# Filling a greasy cleft with polar edges: a minibinder for trigger factor

How does a small helical protein hold on to a site that is oily in the middle and polar at the rim? The target is the FKBP-type PPIase domain of trigger factor from Rhodobacter capsulatus. Its site offers aromatic and nonpolar side chains (F8, Y25, P26, F34, F57, Y61), ringed by loops with exposed backbone and acidic residues such as E18, E24 and E60. A binder has to cover the oily part without leaving the polar groups unsatisfied.

Nothing here was measured at the bench: the structures and the binding outcomes are all computed predictions.

Target sequence: GDQVVIDFEGFLGDEPFEGGKGEEYPLVLGSNSFIPGFEDQLVGAKAGEDVEVKVTFPAEYGAAHLAGKEATFKCHVHAVKAPKPA

Starting binder, 93 residues: SDRREIRRFRERFIRRLNSGRGMEEFLREFRERLEEWEREARRRFEDRAELRRLIRMRRRFFRELRRAFRRGNPDEMVLQFLLVIQTVIALLQ

The predicted pose of the binder on its target:
């Protein structure tokens, strides 16, 4: 799938969580390897766009306080890149 | 396949995270495989500047994952692990 390059900042409710901020991060849409539902909310996004993404962390990360909780990621899209065929 | 292998690393990460045992050994094995994926990407990736950028990000996020482990912060560990995985997917695409 397409690759988006984003800045992001993640929140639990109103509080940012540690390590939840990043810049120029590559996210491959359709990989289903990040948080479920995250990638789907960036499909069709354009460079320069701000997108608010809401996802729930899988309960299977049971040792983490994030498990089963909804987080909000404030994302800024820098670029959208199509994958190169072989 | 690489996707199947990535899924298996995720499952192992979850088990080690939840048990609280064997995470250091897991991280060492994961780093070794990440380096192999980097070598594979070097042979295939045409845009050398983008390749270098992705490798820097992958290495930074792995360092952050290890730091989160040493701090005993499982929330940060989960996020950093997932960020590493996404850089690998970008490298292999």
């Amino acid at each position: 799938g397409d690759q988006v390059v984003i800045d992001f900042e993640g929140f639990l409710g109103d509080e940012p969580f540690e390590g939840g901020k990043g810049e120029e991060y590559p996210l491959v849409l359709g990989s289903n390897s990040f948080i479920p539902g995250f990638e789907d909310q960036l499909v069709g996004a354009k460079a320069g766009e701000d997108v608010e993404v809401k996802v729930t962390f899988p309960a299977e990360y049971g040792a983490a306080h994030l498990a089963g909780k909804e987080a909000t990621f404030k994302c800024h899209v820098h670029a959208v890149k199509a994958p190169k065929p072989a | 396949s690489d996707r199947r292998e990535i899924r298996r690393f995720r499952e192992r990460f979850i088990r080690r995270l939840n048990s609280g045992r064997g995470m250091e050994e897991f991280l060492r094995e994961f780093r070794e495989r990440l380096e192999e994926w980097e070598r594979e990407a070097r042979r295939r990736f045409e845009d050398r500047a983008e390749l270098r950028r992705l490798i820097r990000m992958r290495r930074r996020f792995f360092r952050e994952l290890r730091r989160a482990f040493r701090r005993g912060n499982p929330d940060e560990m989960v996020l950093q692990f997932l960020l590493v995985i996404q850089t690998v997917i970008a490298l292999l695409q």

In the starting model, the binder's helix 4 runs along the oily center, with V78, L79, L82 and L83 facing the target. Helix 1 covers the target's Y61, and helix 3 lies near Y25, P26 and K81. Each candidate below changes the current lead, which at first is this starting design.

## F61->Y

Is the F61->Y candidate a stronger predicted binder than the current lead?

Result: No, it is predicted to be equivalent, and the lead stays. Position 61 is on the binder's helix 3, where F61 packs against the target's Y25, and Y61 does the same. Elsewhere, the binder's R10 gains an H-bond to the target's Y61, while M57 loses E24 and T87 loses P26. Presumably one aromatic ring simply stands in for another.

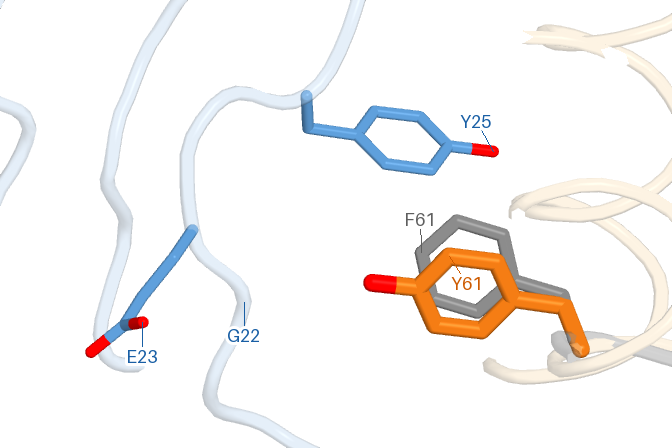
Close-up of F61->Y, with the old side chain gray, the new one orange, and the target's G22, E23 and Y25 blue. Each close-up shows one of several predicted models, with close polar atoms joined by dashes; the text follows the consensus of the predictions, so the two can differ.

## I89->L

What's the predicted binding verdict on I89->L?

Result: Indifferent, with no real change expected; the lead stays. I89 sits late in helix 4 and packs on the target's V28 and S31. L89 keeps V28 but gives up S31. The two side chains are equally greasy and similar in size, which probably explains the small effect.

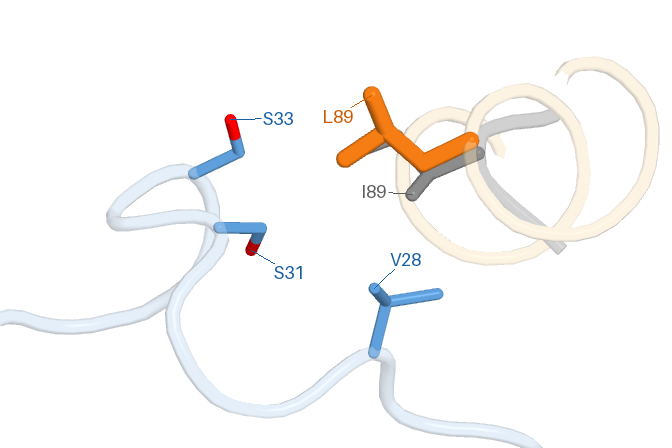
Close-up of I89->L beside the target's V28, S31 and S33.

## R71->Y + A90->S

Briefly: R71->Y + A90->S and predicted binding?

Result: The pair impairs it severely, and the lead is kept. R71, at the end of helix 3, forms a salt bridge with the target's E18. A90, in helix 4, only grazes Q3, P26 and V28. The model cannot place this candidate reliably, so no contacts explain the drop, and neither change can be singled out.

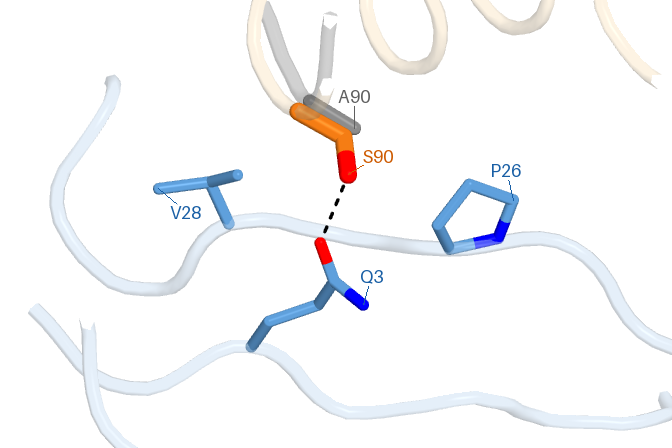
Close-up of A90->S beside the target's Q3, P26 and V28.

## R10->W

Is the R10->W candidate a stronger predicted binder than the current lead?

Result: No, it is predicted to be weaker, and the lead stands. In helix 1, R10 touches the target's Y61 only lightly, whereas W10 packs firmly on it. But the whole pose shifts: F13 and I14 lose Y61, and I14 swaps E60 for G62. New contacts from L17 to H65 and from E50 to P26 do not make up for this. The bulky ring probably crowds out neighbors that already cover Y61.

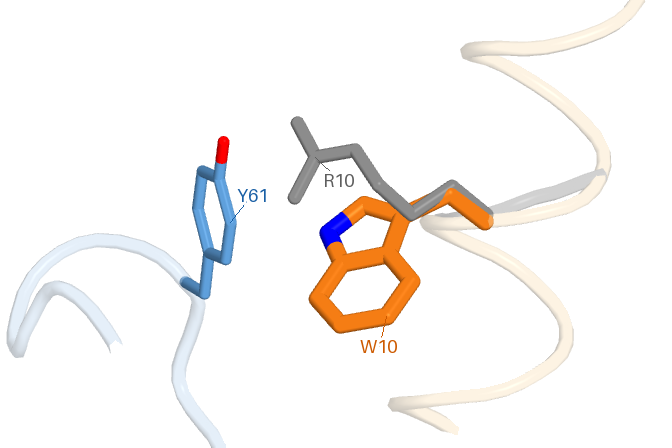
Close-up of R10->W at the target's Y61, with the old binder laid onto the new pose.

## L79->F + Q86->N

What's the predicted binding verdict on L79->F + Q86->N?

Result: Indifferent, with no real change expected; neither change is carried forward. Both positions are in helix 4. L79 packs on the target's G20 and F34; F79 keeps both and also reaches F8, F17, G19, F57 and F73. Q86 packs on L27 and F34 and H-bonds to S31 and the backbone of V28. N86 instead H-bonds to Y25 and S33 and packs on Y25 and L27. Gains and losses may cancel, since E76 also loses G19 and T87 loses P26.

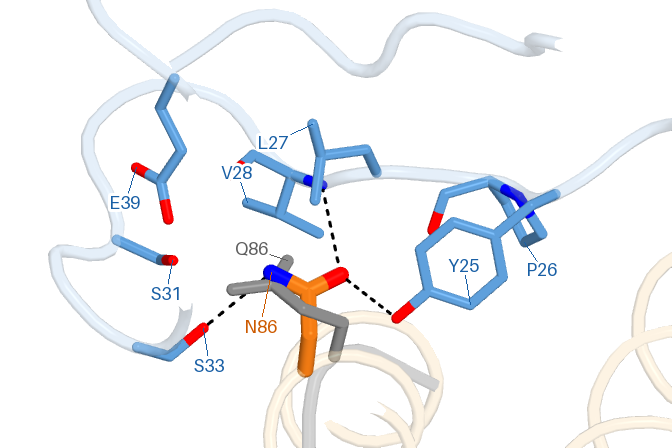
Close-up of Q86->N beside the target's Y25, P26, L27, V28, S31, S33 and E39.

## Q86->N + T87->L

Briefly: Q86->N + T87->L and predicted binding?

Result: The pair improves it by a large margin and becomes the current lead. N86 now H-bonds to the target's Y25, S31 and S33 and to the backbone of V28, and packs on Y25, L27 and V28. T87 packs on P26 alone, while L87 covers both P26 and Y25. M57 loses E24. More nonpolar surface at 87 plausibly helps, but L87 is never tried without N86, so the credit stays shared.

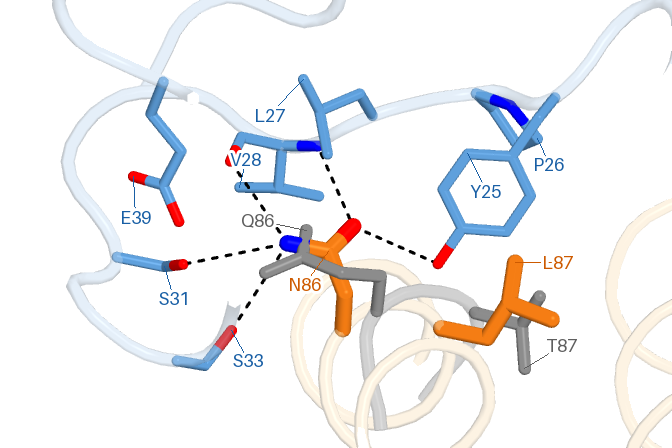
Close-up of Q86->N and T87->L beside the target's Y25, P26, L27, V28, S31, S33 and E39.

## L82->P + L83->Y

Is the L82->P + L83->Y candidate a stronger predicted binder than the current lead?

Result: No, it is predicted to be far weaker, and the lead with N86 and L87 stays. In helix 4, L82 packs on the target's F34. L83 packs on F8, Y25 and F34, and its backbone H-bonds to Y25. The candidate has no trustworthy pose. Proline tends to break helices, so P82 is a likely suspect, though the pair cannot be separated.

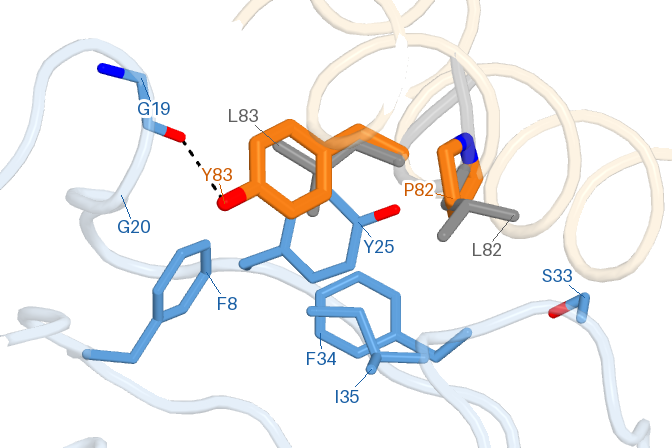
Close-up of L82->P and L83->Y beside the target's F8, G19, G20, Y25, S33, F34 and I35.

## E76->L

What's the predicted binding verdict on E76->L?

Result: Indifferent, with no real change expected; the lead is unchanged. E76, early in helix 4, packs on the target's E18 and G19 despite sharing E18's negative charge. L76 touches the same two residues. L79 gains F73, and N86 gains an H-bond to the backbone of P26. Removing the like charge seems to be worth little here.

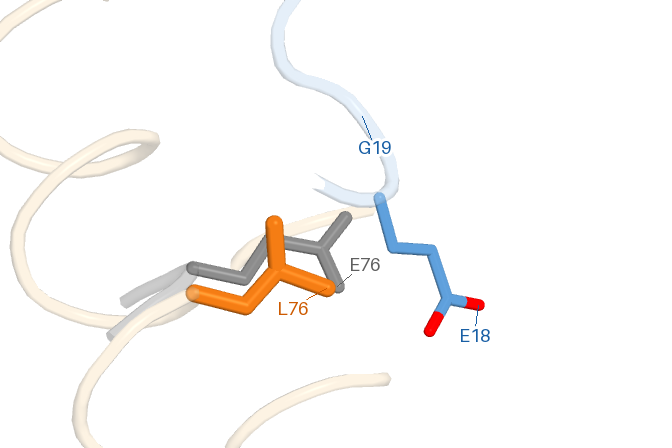
Close-up of E76->L beside the target's E18 and G19.

## F61->Y, now alongside N86 and L87

Briefly: F61->Y and predicted binding, in this newer background?

Result: It improves it, and Y61 joins N86 and L87 in the current lead. On helix 3, the ring packs on the target's Y25 before and after the change. The only other listed difference is a loss, N86's H-bond to Y25, so the contacts do not explain the gain. The same change made no real difference in the starting design, which suggests that its value depends on the surroundings.

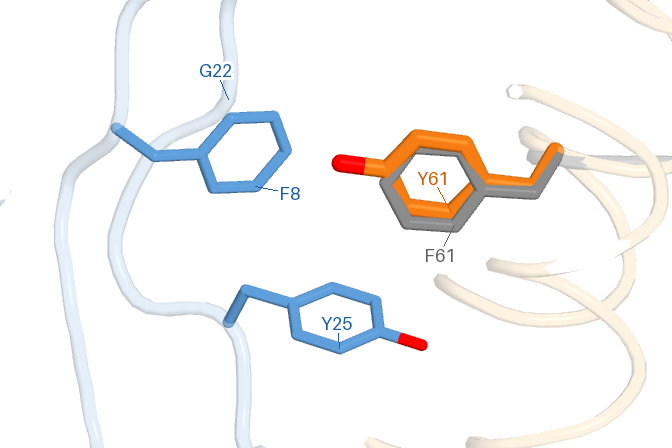
Close-up of F61->Y beside the target's F8, G22 and Y25.

## R3->S + L83->V

Is the R3->S + L83->V candidate a stronger predicted binder than the current lead?

Result: No, it is predicted to be far weaker, and the lead holds. R3, in helix 1, H-bonds to the backbone of the target's S31; S3 makes no lasting contact. In helix 4, V83 keeps Y25 and F34 but loses F8 and the backbone H-bond to Y25. Q93 also loses its H-bond to the backbone of G1, while L79 gains F73 and I89 gains S33. Both shorter side chains probably reach less of the target, but the shares are unknown.

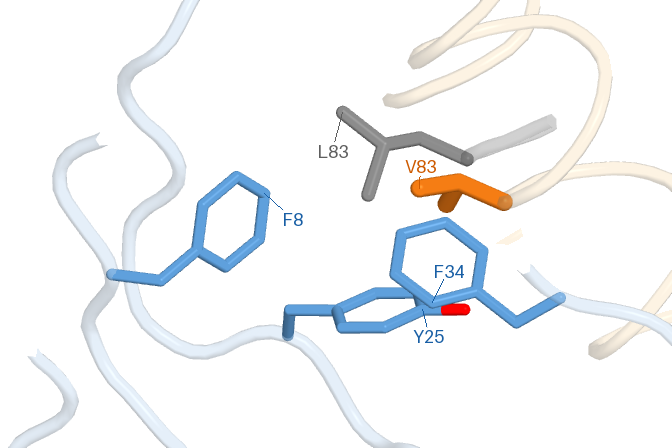
Close-up of L83->V beside the target's F8, Y25 and F34.

## Q80->I + L82->T

What's the predicted binding verdict on Q80->I + L82->T?

Result: Strongly unfavorable, with much weaker binding expected; the lead stays. In helix 4, Q80 H-bonds to the backbone of the target's G19, and I80 can only pack there. T82 still packs on F34, as L82 does. Farther off, F13 and L17 lose the target's Y61 and P74 loses A64, outweighing small gains at K21, L12 and F17. The pair trades a polar group for a greasy one and a greasy one for a more polar one, a plausible double mismatch.

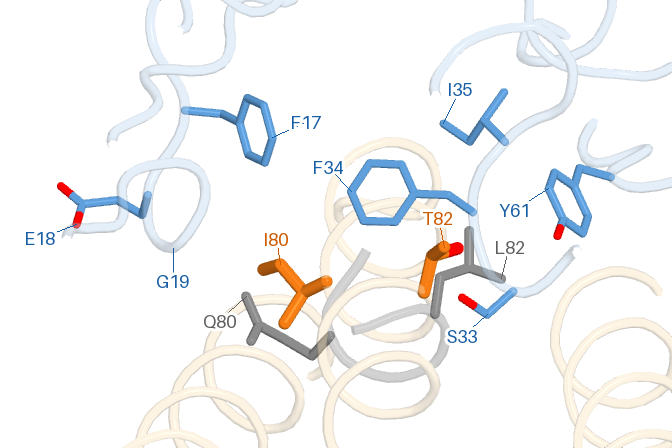
Close-up of Q80->I and L82->T beside the target's F17, E18, G19, S33, F34, I35 and Y61.

## P74->Y + N86->L

Briefly: P74->Y + N86->L and predicted binding?

Result: The pair impairs it severely, and N86 stays in the lead. At the start of helix 4, Y74 keeps P74's contacts with the target's A63 and A64. L86 packs on Y25, L27, S33 and F34 but loses N86's H-bonds to S33 and the backbone of V28. E50 also loses its salt bridge with K81, and D75 loses A64, while R10 gains the backbone of S33 and L79 gains F73. Leucine's side chain cannot H-bond, a likely part of the cost, though Y74 is not cleared.

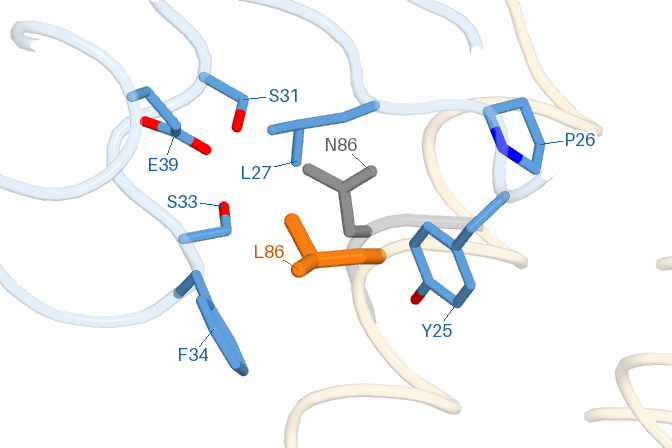
Close-up of N86->L beside the target's Y25, P26, L27, S31, S33, F34 and E39.

## V78->F

Is the V78->F candidate a stronger predicted binder than the current lead?

Result: No, it is predicted to be weaker, and V78 remains. In helix 4, V78 packs on the target's F57, Y61 and L66. F78 keeps the first two but loses L66, and F13 loses Y61. The larger ring is probably too big for a spot that valine fills well.

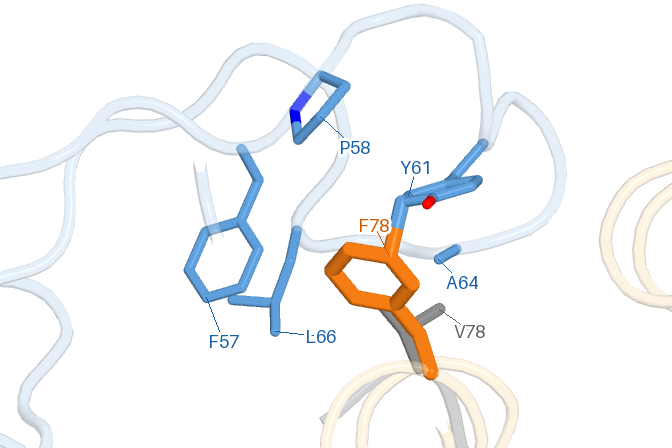
Close-up of V78->F beside the target's F57, P58, Y61, A64 and L66.

## V78->N

What's the predicted binding verdict on V78->N?

Result: Strongly unfavorable, with much weaker binding expected; V78 remains. N78 keeps only L66 of the three contacts. F13 and I14 lose the target's Y61, and I14 also loses E60. New contacts at G62, H65 and the backbone of A64 do not compensate. A polar side chain is likely a poor match for the aromatic F57 and Y61.

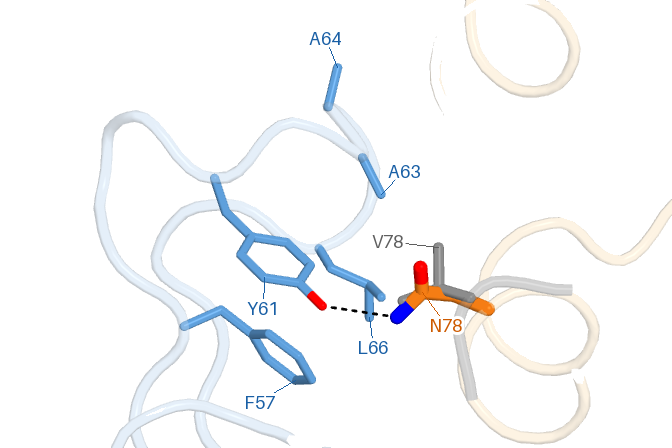
Close-up of V78->N beside the target's F57, Y61, A63, A64 and L66.

## V78->F + I89->L

Briefly: V78->F + I89->L and predicted binding?

Result: The pair impairs it, and the lead stays. F78 again loses the target's L66, F13 again loses Y61, and L89 keeps V28 but not S31. V78->F alone already gives a drop of this kind, so the larger ring probably accounts for most of it, with no sign that L89 rescues it.

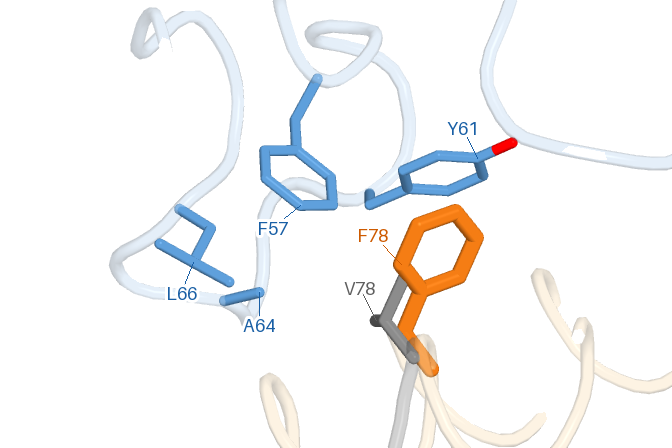
Close-up of V78->F beside the target's F57, Y61, A64 and L66.

## L17->F + I89->M

Is the L17->F + I89->M candidate a stronger predicted binder than the current lead?

Result: No, it is predicted to be equivalent, and the lead stays. In helix 1, L17 packs on the target's Y61, and the binder's F17 adds A63 and A64. P74 loses those same two alanines, and D75 loses A64. M89 keeps V28 and S31. R71 gains a salt bridge with E18, and I85 gains S33. The new ring apparently takes over surface that was already covered.

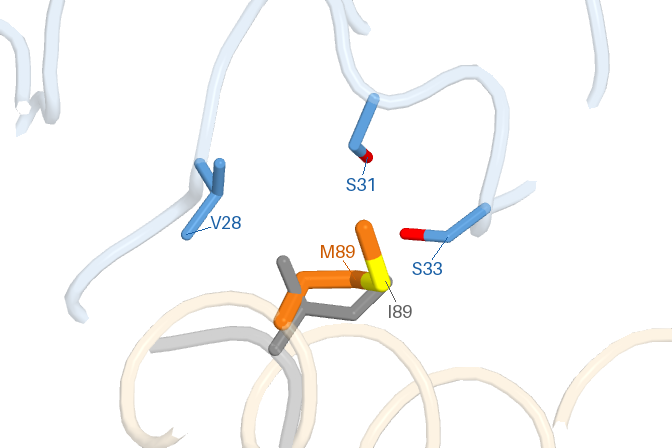
Close-up of I89->M beside the target's V28, S31 and S33.

## L83->D + A90->Q

What's the predicted binding verdict on L83->D + A90->Q?

Result: Strongly unfavorable, with much weaker binding expected; L83 and A90 stay. L83 packs on the target's F8, Y25 and F34, while A90 only brushes Q3 and V28. The candidate has no dependable pose, so its contacts cannot be read. A negative charge facing that nonpolar cluster is a likely problem, but Q90 may contribute.

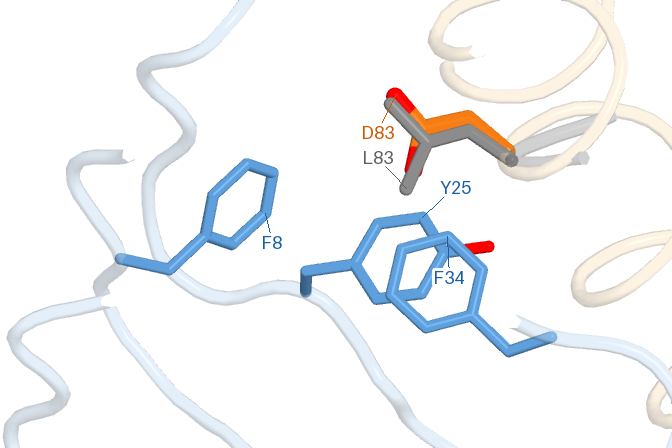
Close-up of L83->D beside the target's F8, Y25 and F34, with the variant laid onto the earlier design's pose.

## E50->A

Briefly: E50->A and predicted binding?

Result: No real effect, so the lead keeps E50. On helix 3, E50 forms a salt bridge with the target's K81, and A50 makes no lasting contact. R53 also loses its H-bond to the backbone of E24. Charged groups pay a price to leave water, which may be why this bridge adds so little overall.

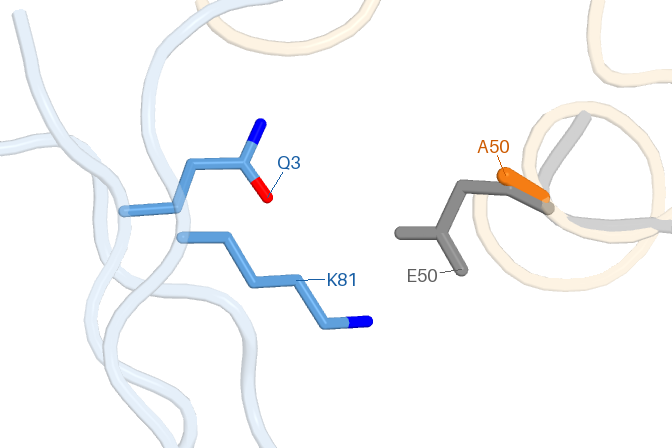
Close-up of E50->A beside the target's Q3 and K81.

## R10->K + E76->A

Is the R10->K + E76->A candidate a stronger predicted binder than the current lead?

Result: No, it is predicted to be equivalent, and the lead is unchanged. K10 gains an H-bond to the backbone of the target's S33. A76 keeps only a light touch on E18 and loses G19, while R71 gains a salt bridge with E18. K10 preserves the positive charge, and small gains and losses probably offset each other.

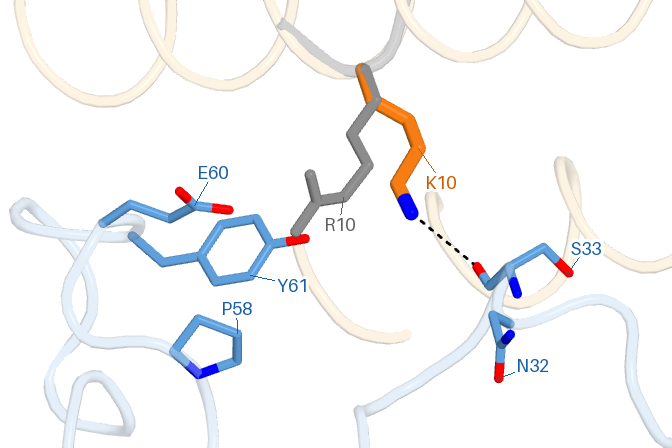
Close-up of R10->K beside the target's N32, S33, P58, E60 and Y61.

## Where the design ends up

The best design overall is the lead carrying Q86->N, T87->L and F61->Y. It is predicted to bind far better than the starting design; whether it binds in reality is unknown.

Final binder: SDRREIRRFRERFIRRLNSGRGMEEFLREFRERLEEWEREARRRFEDRAELRRLIRMRRRYFRELRRAFRRGNPDEMVLQFLLVINLVIALLQ

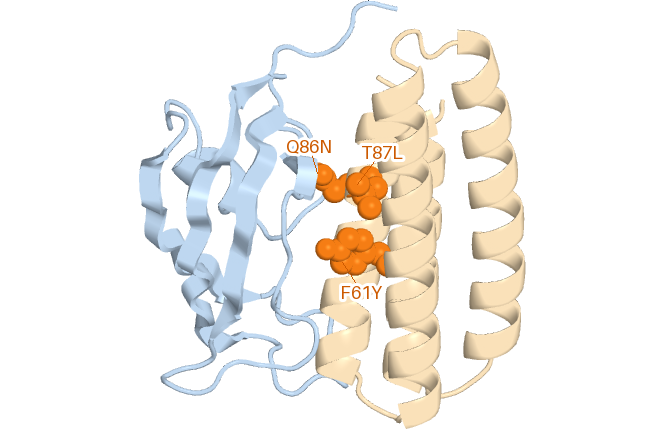
The whole final complex, with the target pale blue, the binder pale orange, and the side chains that differ from the start shown as orange spheres.

## What does this target want from a binder?

The predictions favor a nonpolar helix 4 against the target's aromatic center. V78 is the clearest case: tested alone, a larger ring weakens predicted binding and a polar asparagine weakens it more, so a compact, greasy side chain suits F57, Y61 and L66. Leucine also looks best at 83, facing F8, Y25 and F34, and at 82, facing F34. Every replacement there does far worse, though always with a second change.

Beside that core, the favored pattern is N86 for H-bonds near V28 and S33, with L87 over Y25 and P26. Their gain is shared, and N86 with F79 instead brings no benefit. An aromatic residue suits position 61, where tyrosine helps only in the later background.

Other positions are more forgiving. Position 89 accepts isoleucine, leucine or probably methionine. Position 76 tolerates losing its charge, and E50's salt bridge appears dispensable. At position 10, tryptophan is best avoided, while lysine seems acceptable.

More tentatively, the predictions favor keeping R3, Q80, R71 and A90, whose replacements appear only in pairs that fail badly. The general lesson is to match greasy to greasy, keep polar partners for the exposed backbone, and avoid bulk or charge where the fit is already close.